Researcher: The target is Immunity protein 26 from Sphingobacterium, possibly a single domain of it: MKIPIKLGTYFVVDLEDYYVFGRIIEDYIFVFFDFQSSKEDIDLDVLLEKNILFSIHVGWAAITSKRWKVLAIKPLEEKFKIATPFFVQEIGNDDLCWIDYNGIRNQVTKSECFGLERLATWNAIHVEQRIRDHYDGKPNMYLLGLMLR

The starting minibinder is: MSEIDKELLQLIKELREFAESPEGGEEGKYLMNKLVQLLEEFMGKVDKEFVKLAQEIFDYIRVTFWDEELYERYKKAKQ

A model of the two together, with the target as the first chain:
């Protein structure tokens, strides 16, 4: 059963020491802004000027459980309508690779996957740890397990 | 390839599909439990190449779901 997700939704993640913000830009693709805030009540338009930390698939429970607080729903700007690529690499065959754009896969060479996120659906708690690790300057154990092999 | 090897490979494929699904659910725990049970019972009979695949799927799936008890059982089973 597919849980409906509204495109353009802004949300906030409480990481205890600071807040970070994200946005839903496609069916379960979430972007996270490179911005640490001391408060959750901010002018959301400021986020449009920030770099993107990463764009990944996130399990819908992150929103539907209310773990991450929804702030607003606003129409997506054109920069968010460009399809996000994800690589797929066959378990047990490192040379068999694809790039996935919203469920449409085309076989590619391993070198063409460099720099892309691996297609995987992240649990909210693990996303939070990835963000903390990023700002703490530490490697993230989940991301290490997803690296191109 | 033995029937046990085929069962392990099938579980790995199903876990991969679960990890790619945005909907989540209880299926990940069920599938990982079956994988761990298979290794606990048949480790000496499973081709070691396929045990390496099980490690790859563990590294892959942990972003989607994590169960510490299953992971500890897995580590003991592969020793």
């Amino acid at each position: 059963m597919k849980i409906p997700i509204k495109l353009g939704t802004y949300f906030v993640v409480d990481l205890e020491d600071y807040y970070v913000f994200g946005r839903i830009i496609e069916d379960y693709i979430f972007v996270f802004f490179d911005f640490q805030s001391s408060k959750e009540d901010i002018d959301l338009d400021v986020l449009l000027e920030k770099n993107i930390l990463f764009s990944i698939h996130v399990g819908w429970a992150a929103i539907t459980s209310k773990r991450w607080k929804v702030l607003a729903i606003k129409p997506l700007e054109e920069k968010f309508k460009i399809a996000t690529p994800f690589f797929v690499q066959e378990i047990g065959n490192d040379d068999l690779c694809w790039i996935d754009y919203n469920g449409i896969r085309n076989q590619v060479t391993k070198s063409e996957c460099f720099g892309l996120e691996r297609l995987a659906t992240w649990n909210a708690i693990h996303v939070e740890q990835r963000i903390r690790d990023h700002y703490d300057g530490k490697p993230n154990m989940y991301l290490l397990g997803l690296m191109l092999r | 390839m033995s029937e046990i090897d085929k069962e392990l490979l099938q579980l790995i494929k199903e876990l991969r599909e679960f990890a790619e699904s945005p909907e989540g659910g209880e299926e990940g725990k069920y599938l990982m439990n079956k994988l761990v049970q298979l290794l606990e019972e048949f480790m000496g009979k499973v081709d070691k190449e396929f045990v390496k695949l099980a490690q790859e799927i563990f590294d892959y799936i942990r972003v989607t779901f994590w169960d510490e008890e299953l992971y500890e059982r897995y580590k003991k089973a592969k020793q």

Modeller: All the structures and effects on binding here are computed, and none is measured in an experiment.

Researcher: The first step is Tyr60→Asn + Val63→Leu in the binder's third helix. Tyr60 lies against the target's Arg118, Ala120 and Leu146 and hydrogen-bonds to its Leu119 backbone. Val63 nestles among target Trp122, Tyr142 and Leu146, its backbone bonding to Asn123 and His126. What happens?

Modeller: Predicted affinity is far lower, and the binder has no reliable placement. Asparagine may be too small to replace the ring, or leucine too large for valine's space; the pairing hides which matters.

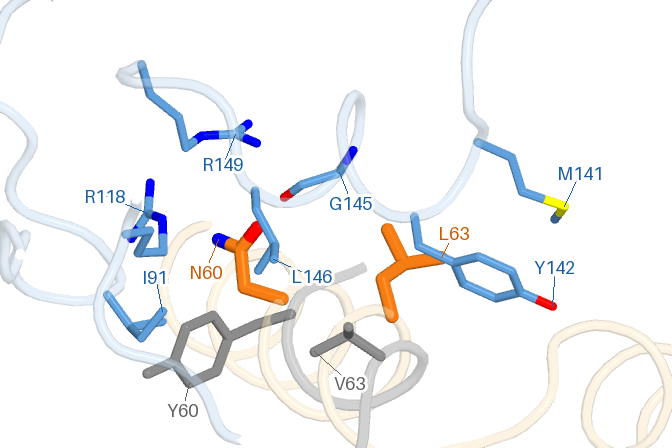
Tyr60→Asn + Val63→Leu, overlaid on the earlier pose near target Arg118, Tyr142 and Leu146, with old side chains gray, new ones orange and target residues blue. These views use one predicted model apiece and draw its polar contacts as dashes; some don't hold up in repeat predictions, and the text doesn't count them.

Researcher: What about Glu20→Ala + Leu53→Glu? Glu20, in the first helix, forms a salt bridge with target Arg105 and rests against Leu119. Leu53, in the third, contacts target Ile91.

Modeller: The pair comes out far behind in the prediction, with no dependable pose. Losing the salt bridge could be responsible, as could putting a charge beside hydrophobic Ile91.

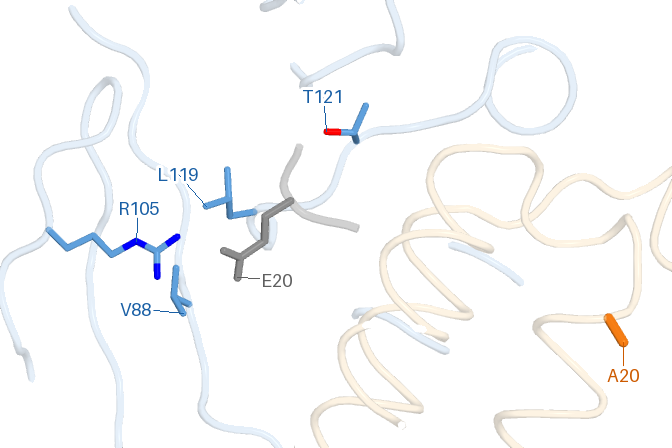
Glu20→Ala, overlaid on the earlier pose near target Arg105 and Leu119.

Researcher: Next is Glu23→Tyr + Phe65→Ser, both in binder loops. Glu23 leans on target Trp60, and Phe65 grazes target His126.

Modeller: They are predicted to be strongly deleterious, and the docking becomes uncertain. Those modest contacts don't explain so large an effect, and neither substitution can be singled out.

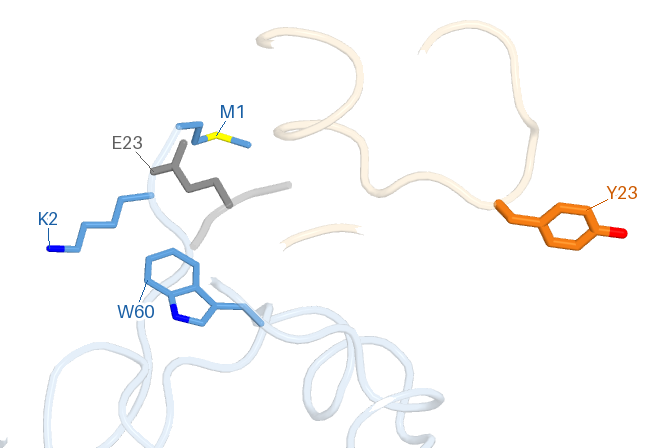
Glu23→Tyr, overlaid on the earlier pose near target Trp60.

Researcher: And Glu20→Lys alone, at the position paired with target Arg105?

Modeller: The modelled interface deteriorates sharply, leaving no trustworthy pose. Lysine would face arginine with a like charge, probably turning attraction into repulsion.

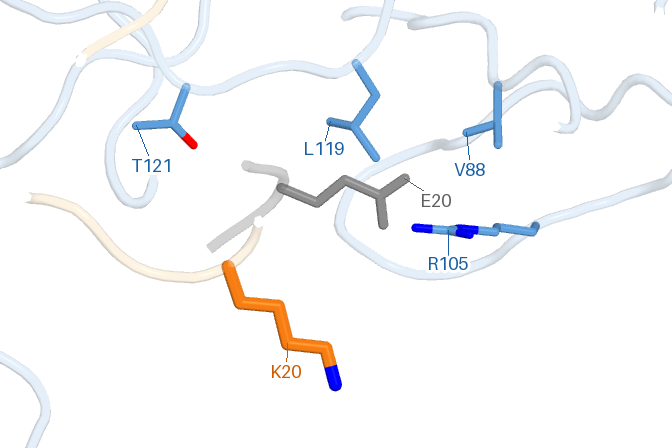
Glu20→Lys, overlaid on the earlier pose near target Arg105 and Leu119.

Researcher: How does Pro22→Met fare? This proline, in the loop after the first helix, sits against the target's Tyr28 and Trp60.

Modeller: It falls far behind in the prediction, without a settled binding position. Proline's compact ring suits aromatic faces and restrains the backbone, and flexible methionine probably cannot hold the loop the same way.

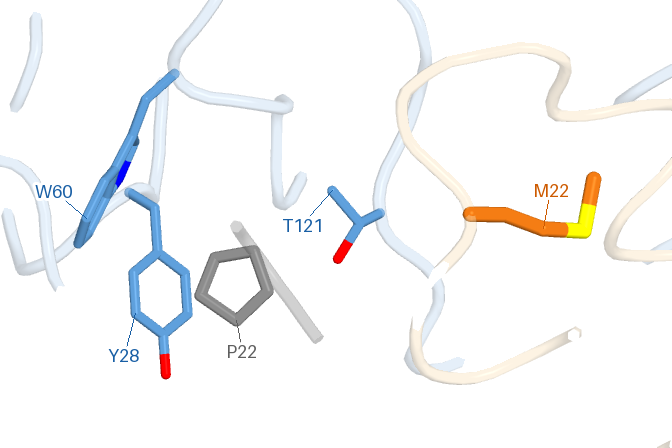
Pro22→Met, overlaid on the earlier pose near target Tyr28 and Trp60.

Researcher: Asp59, in the binder's third helix, only brushes target Gly145. What does Asp59→Gln do?

Modeller: Predicted affinity drops steeply, and no convincing complex emerges. So faint a contact doesn't account for that; either the extra length or the lost charge might.

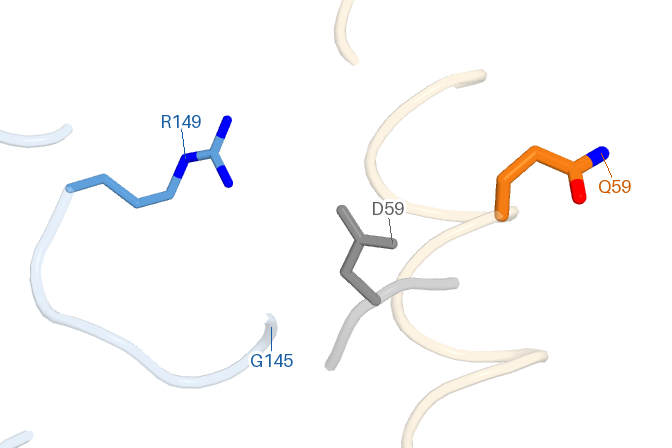
Asp59→Gln, overlaid on the earlier pose near target Gly145 and Arg149.

Researcher: Then Asp59→His, putting a ring at that same spot by Gly145?

Modeller: That is predicted to be highly deleterious, again with an unresolved pose. Histidine is both bulkier and mostly uncharged, so size and charge remain entangled.

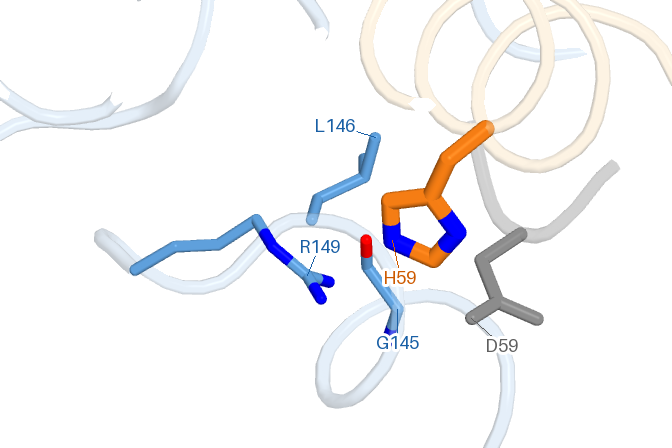
Asp59→His, overlaid on the earlier pose near target Gly145, Leu146 and Arg149.

Researcher: And Asp59→Asn, replacing the carboxylate beside Gly145 with an amide?

Modeller: It also comes out far behind in the prediction, with no secure placement. Asparagine is nearly aspartate's size, so the missing negative charge is the likeliest common cause. Longer-range attraction to target Arg149 could be involved, though no salt bridge appears.

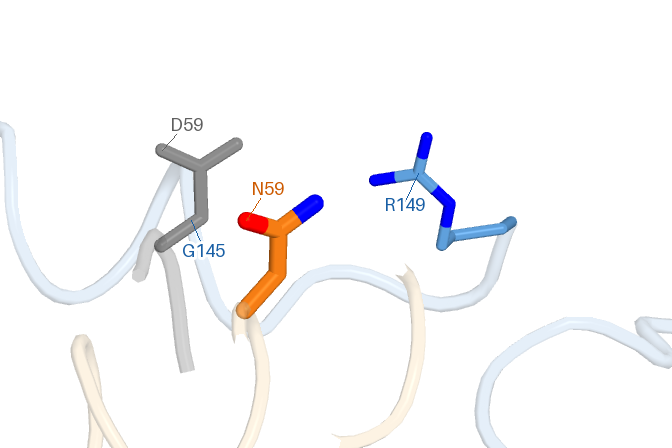
Asp59→Asn, overlaid on the earlier pose near target Gly145 and Arg149.

Researcher: What about Tyr71→Glu, in the binder's fourth helix? Tyr71 has no persistent contact with the target.

Modeller: The modelled interface improves, and this becomes the running best. Glu71 makes no lasting contact either, but backbone hydrogen bonds appear from binder Glu20 to target Tyr28 and from binder Pro22 to target Trp60. The effect seems indirect, perhaps through overall charge or a subtle shift in the fold.

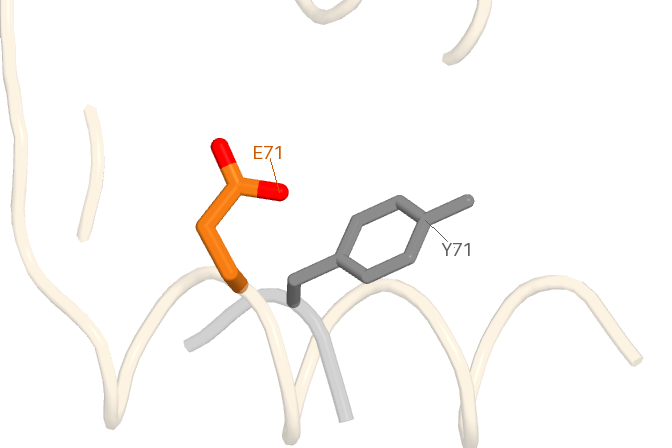
Tyr71→Glu, with no target residue close enough to be drawn.

Researcher: With Glu71 in place, the next step is Lys52→Asp in the third helix. Lys52 just reaches target Arg149.

Modeller: Predicted affinity is much higher, so Asp52 joins Glu71 in the running best. The aspartate has no stable target contact, and Glu20's backbone bond to target Tyr28 disappears. The gain plausibly comes from replacing a positive charge near Arg149 with a negative one.

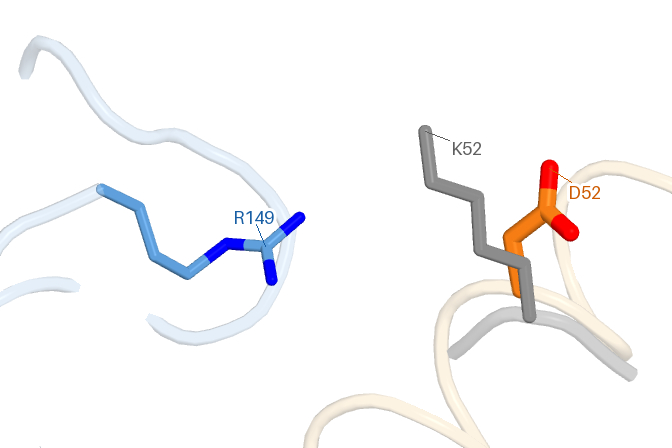
Lys52→Asp beside target Arg149.

Researcher: Now Glu56→Ile, a turn along that helix. Glu56 lies against target Ile91 and Arg149, forms a salt bridge with the arginine and hydrogen-bonds to the Gly92 backbone. It is also near the target's like-charged Asp94.

Modeller: The modelled interface deteriorates badly, and the pose is no longer well defined. Isoleucine could suit Ile91, but its side chain offers neither a hydrogen bond nor a salt bridge, which probably matters more.

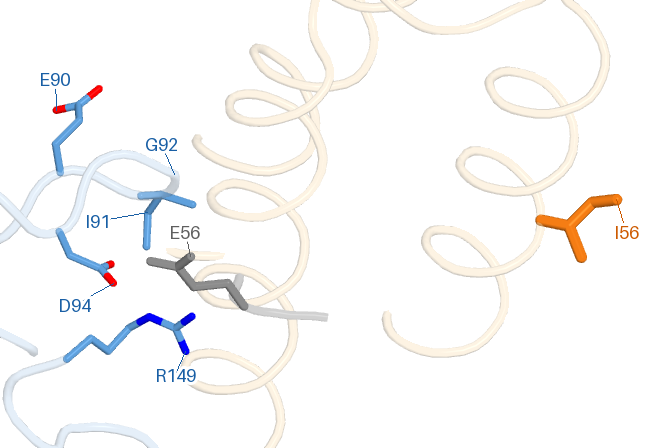
Glu56→Ile, overlaid on the earlier pose near target Ile91, Gly92, Asp94 and Arg149.

Researcher: How about Glu56→Gln, an amide in place of the acid that meets Gly92 and Arg149?

Modeller: It comes out behind in the prediction, though less severely. Gln56 keeps the packing and the Gly92 bond, but the salt bridge becomes a neutral hydrogen bond. Elsewhere, binder Asp52 pairs with Arg149, Asp59 settles against Gly145 and Glu20 regains Tyr28, while Val63 loses Tyr142. Polar bonding apparently preserves the pose, and the charge adds something despite nearby Asp94.

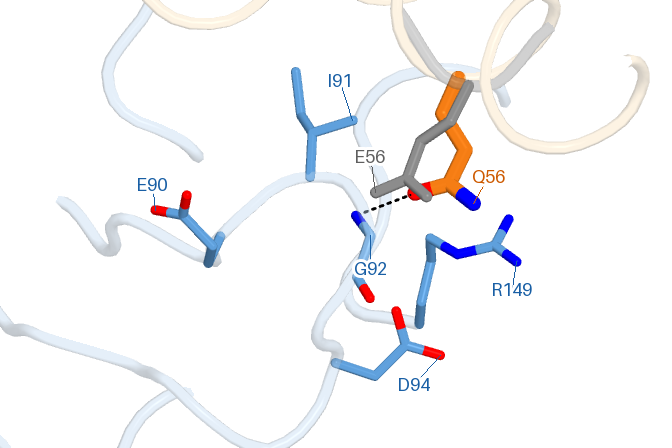
Glu56→Gln near target Ile91, Gly92, Asp94 and Arg149.

Researcher: What of Glu20→Arg, where the glutamate meets target Arg105 and Leu119?

Modeller: Predicted affinity is far lower, with no credible docking. Arginine, lysine and the earlier alanine all remove the acid, which suggests Arg105 needs its negative partner.

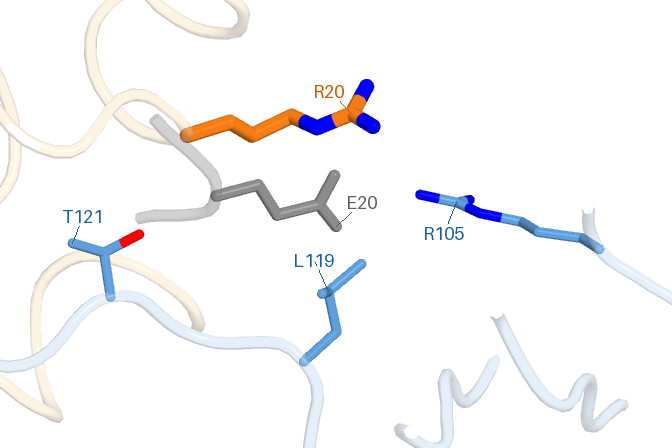
Glu20→Arg near target Arg105 and Leu119.

Researcher: And Val63→Tyr, in the pocket lined by target Trp122, Tyr142 and Leu146?

Modeller: It is predicted to be severely deleterious, and the binder finds no consistent position. The pocket probably lacks room for tyrosine, and crowding it could disrupt the backbone bonds to Asn123 and His126.

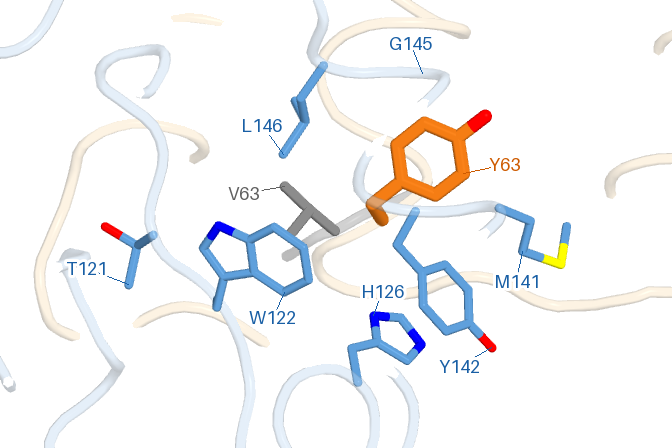
Val63→Tyr near target Trp122, His126, Tyr142 and Leu146.

Researcher: Next comes Ile57→Ala + Val63→Pro, both in the third helix. Ile57 rests on target Ile91, and Val63 occupies that same pocket.

Modeller: The pair comes out ahead in the prediction, and both enter the running best. Pro63 keeps valine's packing and the backbone bonds to Asn123 and His126, presumably through its carbonyl oxygen. Ala57 only skims Ile91, and binder Glu23 loses contact with target Trp60. Proline is compact and may stiffen the helix end, but the contacts don't explain the gain, and neither substitution can take the credit alone.

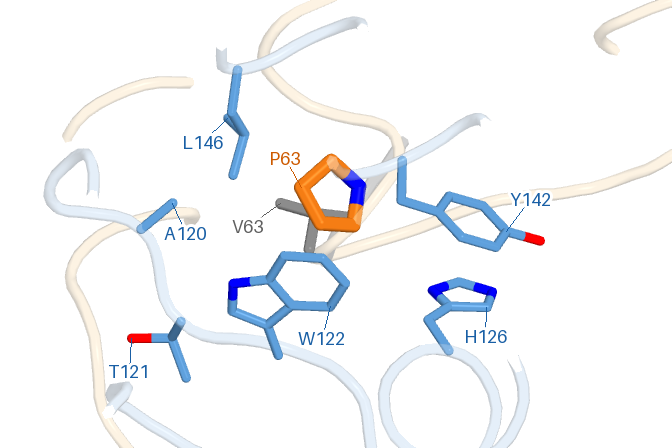
Val63→Pro near target Trp122, His126, Tyr142 and Leu146.

Researcher: On that design, what does Glu49→Arg do? Glu49 is in the third helix, with no sustained target contact.

Modeller: The modelled interface deteriorates greatly. Arg49 also stays clear of the target, and the only new contact is binder Leu53 against target Gly92, which doesn't explain the loss. Charge may: this reversal runs opposite to Lys52→Asp, one turn away.

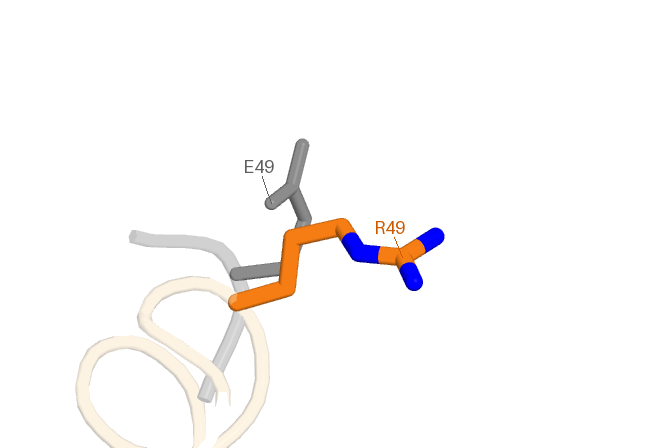
Glu49→Arg, with no target residue close enough to be drawn.

Researcher: And Asp59→Leu + Tyr60→Gln? Asp59 still brushes target Gly145. Tyr60 now spans target Ile91, Arg118, Ala120 and Leu146, and bonds to the Leu119 backbone.

Modeller: Predicted affinity is much lower. Leu59 makes only glancing contact with Gly145 and Leu146. Gln60 retains Arg118 and Leu146 but loses Ile91, Ala120 and the hydrogen bond. Glutamine seemingly covers less than the ring does, although the lost acid at 59 could also explain the drop.

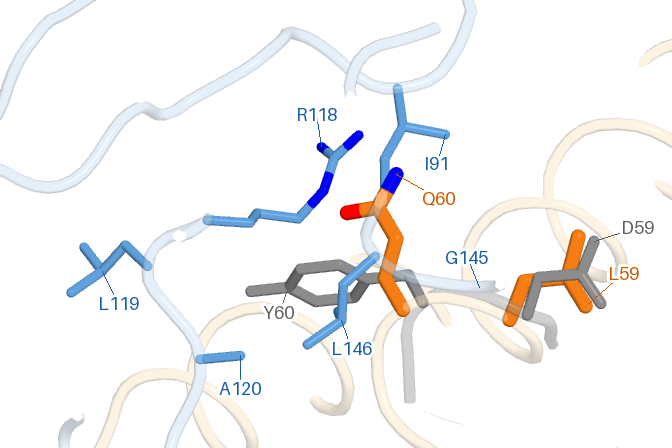
Asp59→Leu + Tyr60→Gln near target Ile91, Arg118, Leu119, Gly145 and Leu146.

Researcher: Which design is best overall?

Modeller: The one carrying Lys52→Asp + Ile57→Ala + Val63→Pro + Tyr71→Glu. It is far ahead of the start in the prediction, with a confidently modelled interface. Its sequence is: MSEIDKELLQLIKELREFAESPEGGEEGKYLMNKLVQLLEEFMGKVDKEFVDLAQEAFDYIRPTFWDEELEERYKKAKQ

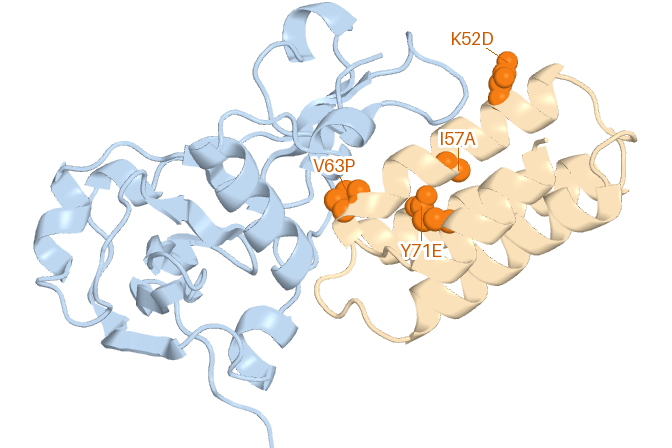
The whole final complex, with the target pale blue, the binder pale orange and side chains that differ from the start as orange spheres.

Researcher: What does this target want from a binder?

Modeller: The predictions favor acids facing its arginines: binder Glu20 for Arg105 and Glu56 for Arg149. They also favor negative charge at binder positions 49, 52, 59 and 71, despite little or no direct contact.

For shape, they favor proline at 22 against target Tyr28 and Trp60, and a compact residue, proline or valine, at 63 among Trp122, Tyr142 and Leu146. Tyr60 appears worth keeping for its broad packing and hydrogen bond, as does Leu53 against target Ile91, though both are changed only in pairs. The modelled interface also rests on hydrogen bonds from binder Ala19, Ser21 and Thr64 to target Thr121, a salt bridge from binder Arg16 to target Glu90, and binder Trp66 against target Met141 and Tyr142.

The changes to avoid, by these predictions, are positive charge at 20, 49 or 52, neutralizing 56 or 59, giving up the proline at 22, and adding bulk at 63.